# Side-chain changes in an antibody Fv against a Turicibacter acetyltransferase

The binder covers a patch of β-strands and neighbouring loops on the [ribosomal protein bS18]-alanine N-acetyltransferase of Turicibacter. This surface mixes aromatic and aliphatic side chains with polar and charged ones.

Target sequence: MMIRKMKESDISVLNQIHEELFHQSFNFVDYAAEKMFHYGIVLEDKGEILGYLVGQLVFEMGDLFYIAVNPTKRGNGYGLKLMDKFISDAKCLLAETISLEVRVSNQPAISLYEKCGFLRASVRKNYYSDGEDALLMVYYFNT

Starting Fv: VH: QVQLVQSGAEVKKPGASVKVSCKAFGYSFTYHFIHWVRQAPGQGLEWVGWILPYNGRTNYAQKFQGRVTMTRDTSISTAYMELSRLRSDDTAVYYCARFNDDQLGLGIWGQGTMVTVSS VL: DIQMTQSPSSVSASVGDRVTIACRASESIKYGANWYQQRPGKAPQLLIYASSKLQSGVPSRFSGSGSGTDFTLTINSLQPEDFATYYCQQLSSRSGTFGGGTKLEIK

Modelled complex:
Amino acid sequence: MMIRKMKESDISVLNQIHEELFHQSFNFVDYAAEKMFHYGIVLEDKGEILGYLVGQLVFEMGDLFYIAVNPTKRGNGYGLKLMDKFISDAKCLLAETISLEVRVSNQPAISLYEKCGFLRASVRKNYYSDGEDALLMVYYFNT
Amino acid sequence: QVQLVQSGAEVKKPGASVKVSCKAFGYSFTYHFIHWVRQAPGQGLEWVGWILPYNGRTNYAQKFQGRVTMTRDTSISTAYMELSRLRSDDTAVYYCARFNDDQLGLGIWGQGTMVTVSS
Amino acid sequence: DIQMTQSPSSVSASVGDRVTIACRASESIKYGANWYQQRPGKAPQLLIYASSKLQSGVPSRFSGSGSGTDFTLTINSLQPEDFATYYCQQLSSRSGTFGGGTKLEIK
Repeated sequence: MMIRKMKESDISVLNQIHEELFHQSFNFVDYAAEKMFHYGIVLEDKGEILGYLVGQLVFEMGDLFYIAVNPTKRGNGYGLKLMDKFISDAKCLLAETISLEVRVSNQPAISLYEKCGFLRASVRKNYYSDGEDALLMVYYFNT
Repeated sequence: QVQLVQSGAEVKKPGASVKVSCKAFGYSFTYHFIHWVRQAPGQGLEWVGWILPYNGRTNYAQKFQGRVTMTRDTSISTAYMELSRLRSDDTAVYYCARFNDDQLGLGIWGQGTMVTVSS
Repeated sequence: DIQMTQSPSSVSASVGDRVTIACRASESIKYGANWYQQRPGKAPQLLIYASSKLQSGVPSRFSGSGSGTDFTLTINSLQPEDFATYYCQQLSSRSGTFGGGTKLEIK
């Protein structure tokens, strides 16, 4: 089991997972190409992608866009492993913060983020297309 | 192939508002900062602010706080800048520009939108 | 906001000359300075990013240097197409301040 950078051969599987979980498309090409500021990692075991994380690290600011764990593999700490790697890499790149938005109803994700050290910052009303509010959460680095 | 195409020139009276559009082509619009920069005739470049289309987060130069609003519609890959309570000294070309993924700079620029504010 | 003070405001030079343009930040900038060229009636074009890295397609006669608060753009062996206005910029998540510009004119 390992966490590694995204690569081009992952994209077909990543598209399947992303569309199943988030019901929208995402362009992984630049993340698989390791373009500057594009952050993309996968959790892999014996050639199977168990989860992934995509975000950006631009100047002093990090943003988490998506974290996904295969639904049949949840409860095994894989989300935490992906988050810990992202936070560690952001620290090495001298980020001051990482920000994210999460549905206020998504208690499992909120619990994961709090366990990682993210703090609740504010609520963004009617943020999602179905009218649900988003919770803004921020991780602060002590730099 | 990667380009930003802006809306056409506008003529406005003092006190009005203007909304300039910037449509992106050839890249994943949602996840790249769009900056707005203006240039009054014969003058230098002036940074107005940025928007991240993914979440709509913005940051504005202090000079424009309270008068500028940047928005986006990710379904049509378009960013907007609205400037209210226009004055004659807001007459300028307004550019949108994309923060480039592989540089620390603004590598892709729209063609500019002339906004003229006159009585 | 960080201020960028650019000097000189104009330079007269001949083809073949070496020209140096200076830019000073009001405080140390973490990510270096960017440099842009703007021809009359055109949008600006990125030349240099992170103080010294050449944008793709930019001729090697352009170079940038500096760190902290002091940055320079140098054009070696000036060509006719280089007569334009040049801007430095600091860019971070907090701001993207430009210098006042340097108009490079034919002598």

Binder residues are marked HC (heavy chain) or LC (light chain), and numbering is sequential along each chain. All structures are computed, and the effect of each change on binding is judged from the modelled interface rather than measured.

## HC Y31->F

With HC Y31->F in CDR-H1, the modelled interaction gets stronger than in the starting design. The tyrosine rests against target F26 and F65 and hydrogen-bonds to target Y66; phenylalanine keeps the aromatic contacts and gives up the bond. The ring seems to be what matters, while the hydroxyl may not repay the cost of leaving water. This mutant becomes the running best.

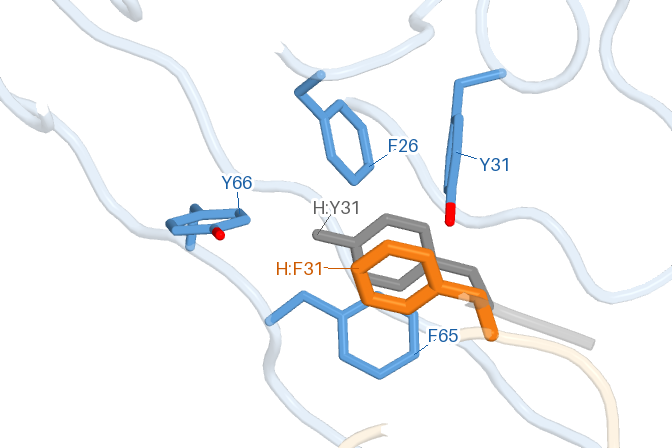
HC Y31->F beside target F26, Y31, F65 and Y66, with the old side chain gray, the new one orange and target residues blue. Each close-up shows one of several predicted models, with close polar atoms joined by dashes; a bond that most other predictions lack is treated as absent in the text.

## HC N100->S

The CDR-H3 mutant HC N100->S outperforms the running best in silico and replaces it. Neither side chain holds a lasting contact with the target, but the neighbours shift. HC D101 trades its contacts with target F37 and H38 for a salt bridge to target K35, while HC D102 meets that lysine and hydrogen-bonds to the backbone of target M36. Serine probably acts indirectly, by letting the loop settle differently.

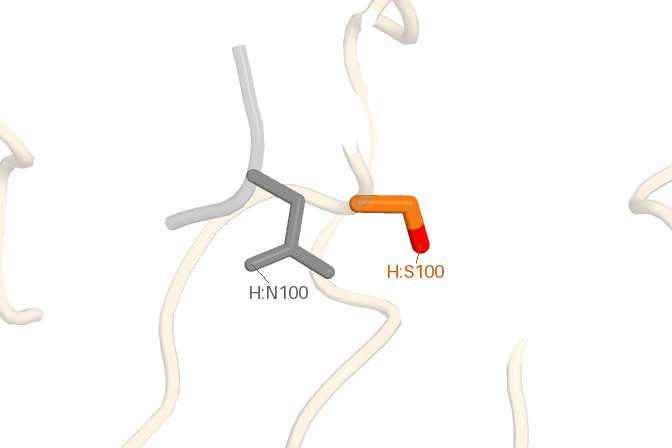
HC N100->S, with no target residue near enough to be drawn.

## HC G56->D / LC R94->G

Under HC G56->D / LC R94->G, the modelled interaction gets much weaker, and the pair is dropped. HC position 56, in CDR-H2, only grazes target R124 with either residue. In CDR-L3, glycine removes the arginine's salt bridges to target E60 and E96. Lost charge pairing is a plausible cause, although this mutant cannot separate the two changes.

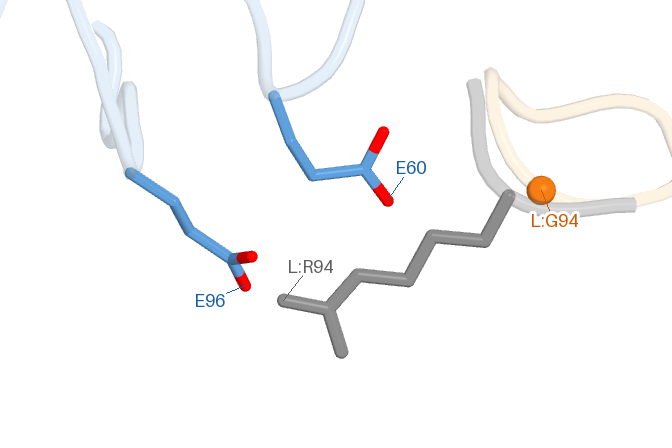
LC R94->G with target E60 and E96.

## HC F31->K

HC F31->K underperforms by a wide margin in silico, so phenylalanine stays. Where the ring lies against target F26 and F65, lysine merely brushes target F26, Y31 and Q56. The salt bridge from HC D101 to target K35 also disappears. A flexible, charged chain appears poorly suited to covering this aromatic patch.

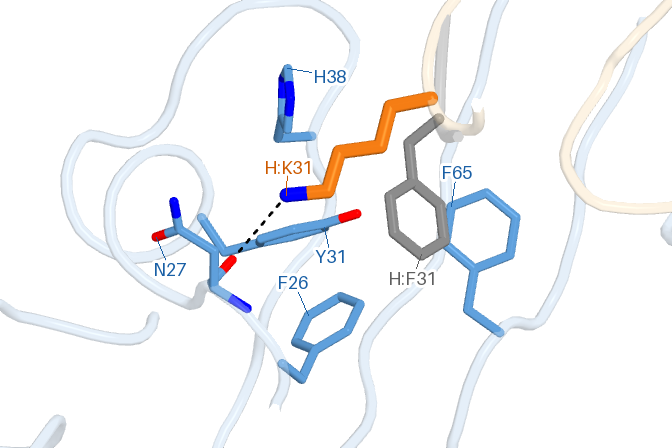
HC F31->K among target F26, N27, Y31, H38 and F65.

## HC F33->Y / HC L52->F

Together, HC F33->Y / HC L52->F strengthen the modelled interaction, and both are carried forward. In CDR-H1, tyrosine keeps the contact with target V58 but loses that with target M61. In CDR-H2, phenylalanine settles against target Q56, D63 and F65, which leucine hardly reaches. Packing against target E60 also passes from LC S93 to LC Y31. Fuller coverage of the strands may explain the gain, but neither change is tested alone.

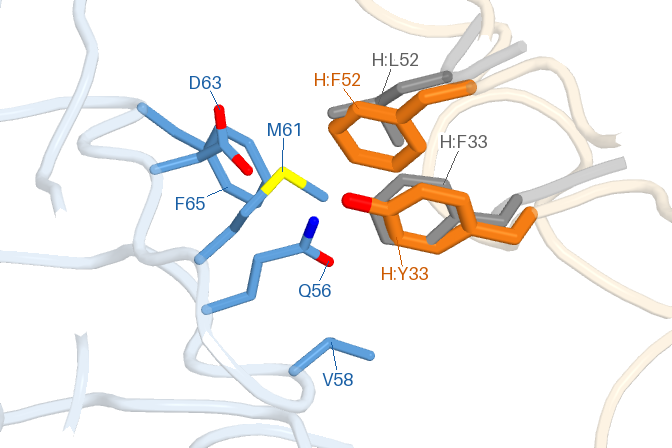
HC F33->Y / HC L52->F with target Q56, V58, M61, D63 and F65.

## HC F99->L

HC F99->L, in CDR-H3, outperforms in silico and joins the running best. Leucine retains the ring's contacts with target F37 and F59 but not with target V58, and HC Y33 gains a hydrogen bond to target D63. The smaller hydrophobic residue may leave room for that tyrosine to orient its hydroxyl.

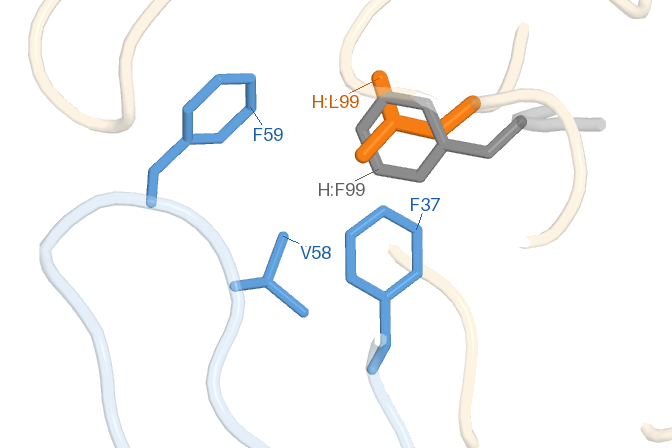
HC F99->L near target F37, V58 and F59.

## HC F31->K in the updated background

Applied to the present running best, HC F31->K weakens the modelled interaction and is discarded. Close contact with target F26 and F65 gives way to glancing contact with target F26 and Q56. A salt bridge appears between LC K30 and target E60, but apparently does not make up for the missing ring.

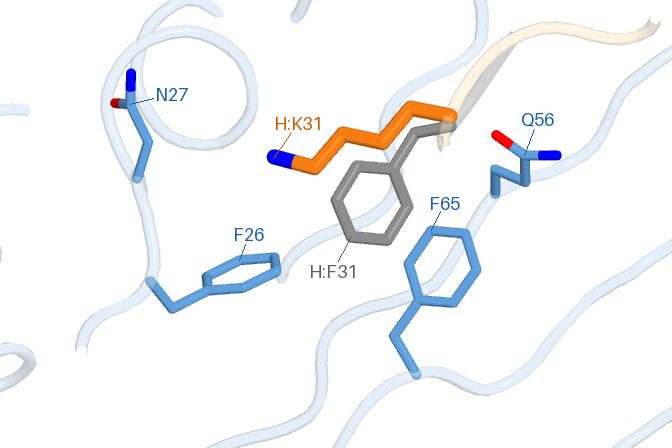
HC F31->K with target F26, N27, Q56 and F65.

## HC G56->S

HC G56->S leaves the modelled interaction essentially unchanged, and glycine remains. Both residues only skim target R124, which suggests that a small side chain fits at this edge without contributing much.

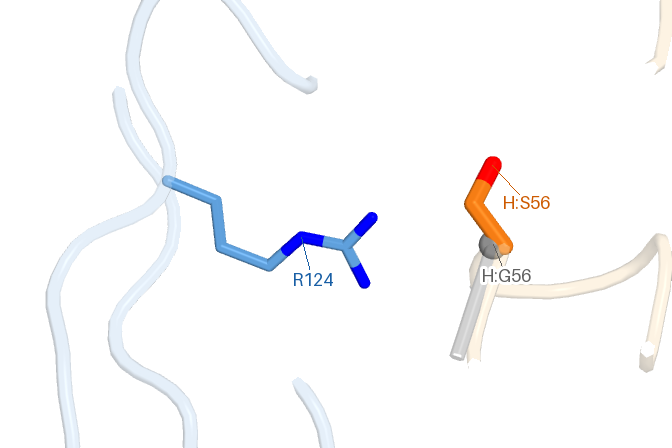
HC G56->S beside target R124.

## HC D102->E

In silico, the CDR-H3 mutant HC D102->E is level with the running best and is not adopted. Glutamate still lies against target K35 and M36 but lacks aspartate's hydrogen bond to the target M36 backbone. That bond seems dispensable when the charge and packing are preserved.

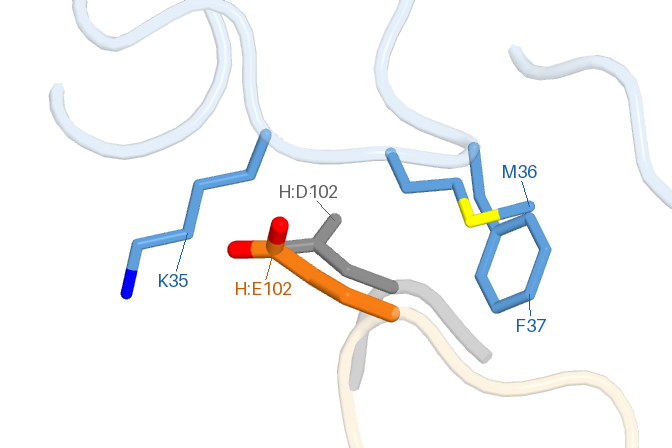
HC D102->E with target K35, M36 and F37.

## LC R94->K

The modelled interaction holds steady with LC R94->K, so arginine is retained. Lysine forms the same salt bridge to target E96, implying that positive charge matters more here than the shape of the group carrying it.

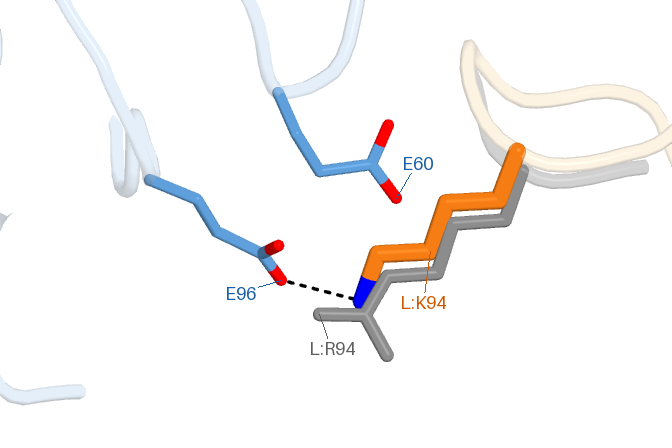
LC R94->K with target E60 and E96.

## HC D102->Y / LC L91->W

The mutant HC D102->Y / LC L91->W underperforms heavily in silico and is set aside. Tyrosine stays against target K35 but loses aspartate's packing and backbone hydrogen bond with target M36. In CDR-L3, tryptophan meets target F59 as leucine does, yet LC S93 loses a hydrogen bond to target E60 and LC R94 its salt bridge to target E96.

New contacts from HC Y33, HC R57 and HC D101, to target M61, L136 and K35 respectively, do not compensate. The bulky indole may displace CDR-L3, though either change could be responsible.

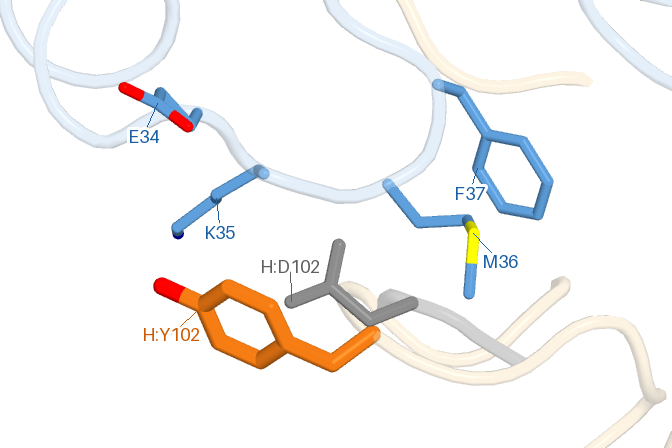
HC D102->Y beside target E34, K35, M36 and F37.

## LC Y31->Q

With LC Y31->Q in CDR-L1, the modelled interaction gets weaker, and tyrosine is kept. Glutamine still reaches target F59 but loses both the packing against target E60 and the hydrogen bond to its backbone. Although LC S93 and LC R94 pick up contacts with that glutamate, the rigid ring and its hydroxyl probably fit this target loop better.

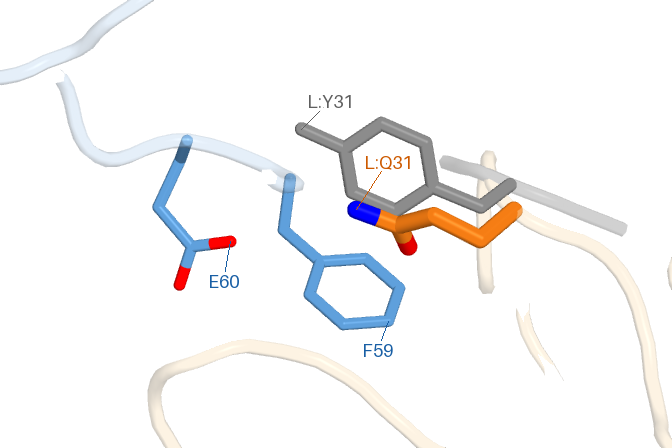
LC Y31->Q with target F59 and E60.

## HC Q103->I

HC Q103->I makes no clear difference in silico and is not carried forward. This CDR-H3 glutamine brushes target M36 and F37, and isoleucine brushes only the latter. Added hydrophobicity presumably gains little where so little surface is buried.

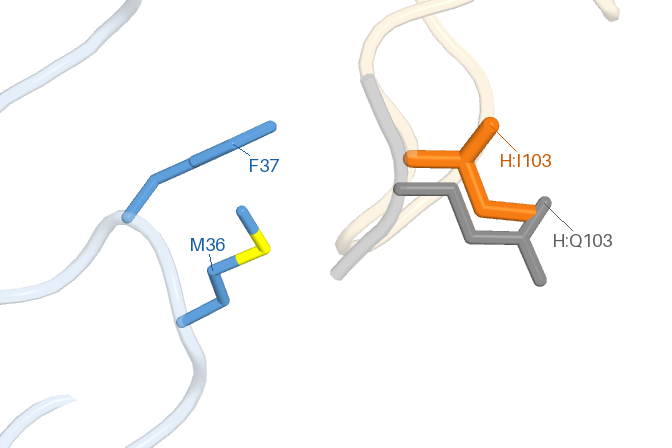
HC Q103->I near target M36 and F37.

## LC S92->N

The CDR-L3 mutant LC S92->N roughly matches the running best in silico, so serine stays. Either small polar residue sits at the fringe of target F59 and E60. HC Y33 regains contact with target M61, without evident benefit.

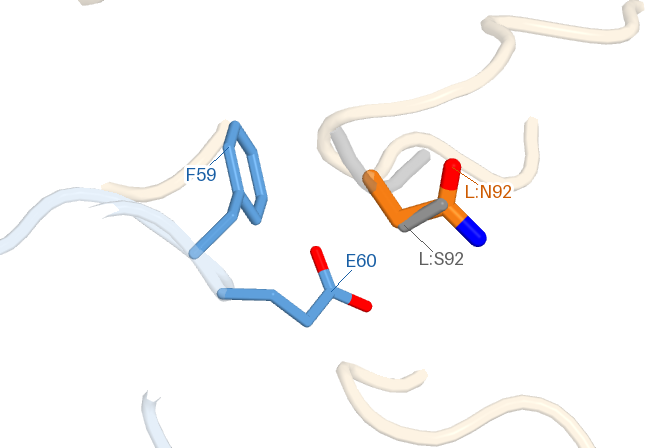
LC S92->N near target F59 and E60.

## HC F31->Y / LC I29->L

After HC F31->Y / LC I29->L, the modelled interaction is about as strong as before, and neither change is kept. Both rings cover target F26 and F65, while LC position 29, in CDR-L1, makes no persistent contact with either residue in place. The contacts do not explain why restoring tyrosine carries no clear cost here; the altered background or the accompanying change may matter.

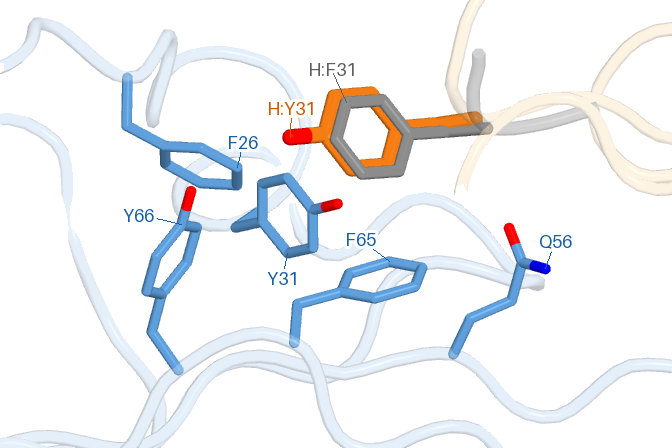
HC F31->Y among target F26, Y31, Q56, F65 and Y66.

## The resulting design and the target's preferences

The overall best design carries HC Y31->F / HC F33->Y / HC L52->F / HC F99->L / HC N100->S. It far outperforms the starting Fv in silico, and its interface is predicted with confidence.

Final Fv: VH: QVQLVQSGAEVKKPGASVKVSCKAFGYSFTFHYIHWVRQAPGQGLEWVGWIFPYNGRTNYAQKFQGRVTMTRDTSISTAYMELSRLRSDDTAVYYCARLSDDQLGLGIWGQGTMVTVSS VL: DIQMTQSPSSVSASVGDRVTIACRASESIKYGANWYQQRPGKAPQLLIYASSKLQSGVPSRFSGSGSGTDFTLTINSLQPEDFATYYCQQLSSRSGTFGGGTKLEIK

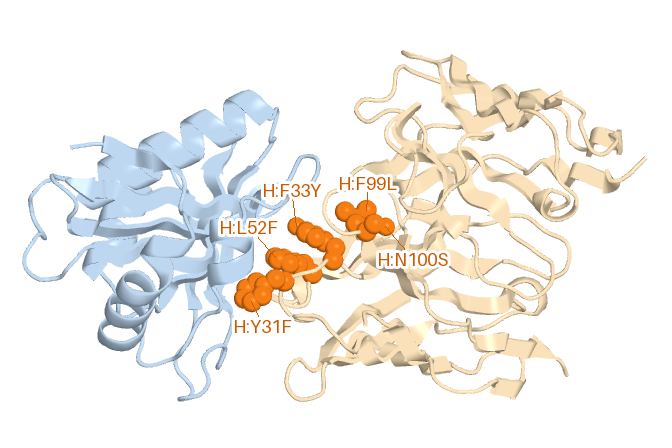
The final complex, with the target pale blue, the binder pale orange and side chains that differ from the start as orange spheres.

The predictions favor an aromatic ring at HC 31, over target F26 and F65. Along the strands, they favor HC Y33 and HC F52 as a pair, covering target Q56, V58, D63 and F65. HC Y54, HC N55 and HC R57 add hydrogen bonds nearby, though these positions are not varied. Against target F37 and F59, leucine is preferred to phenylalanine at HC 99, alongside HC L104. Serine at HC 100 appears to help position CDR-H3, and either acidic residue serves at HC 102, beside target K35.

On the light chain, the predictions favor tyrosine at LC 31 against target F59 and E60, and probably a positive charge at LC 94 facing target E96. The changes tried at the peripheral HC 103 and LC 92, like serine at HC 56, offer no predicted gain. The computed results argue against lysine at HC 31, glutamine at LC 31, and the combinations HC G56->D / LC R94->G and HC D102->Y / LC L91->W.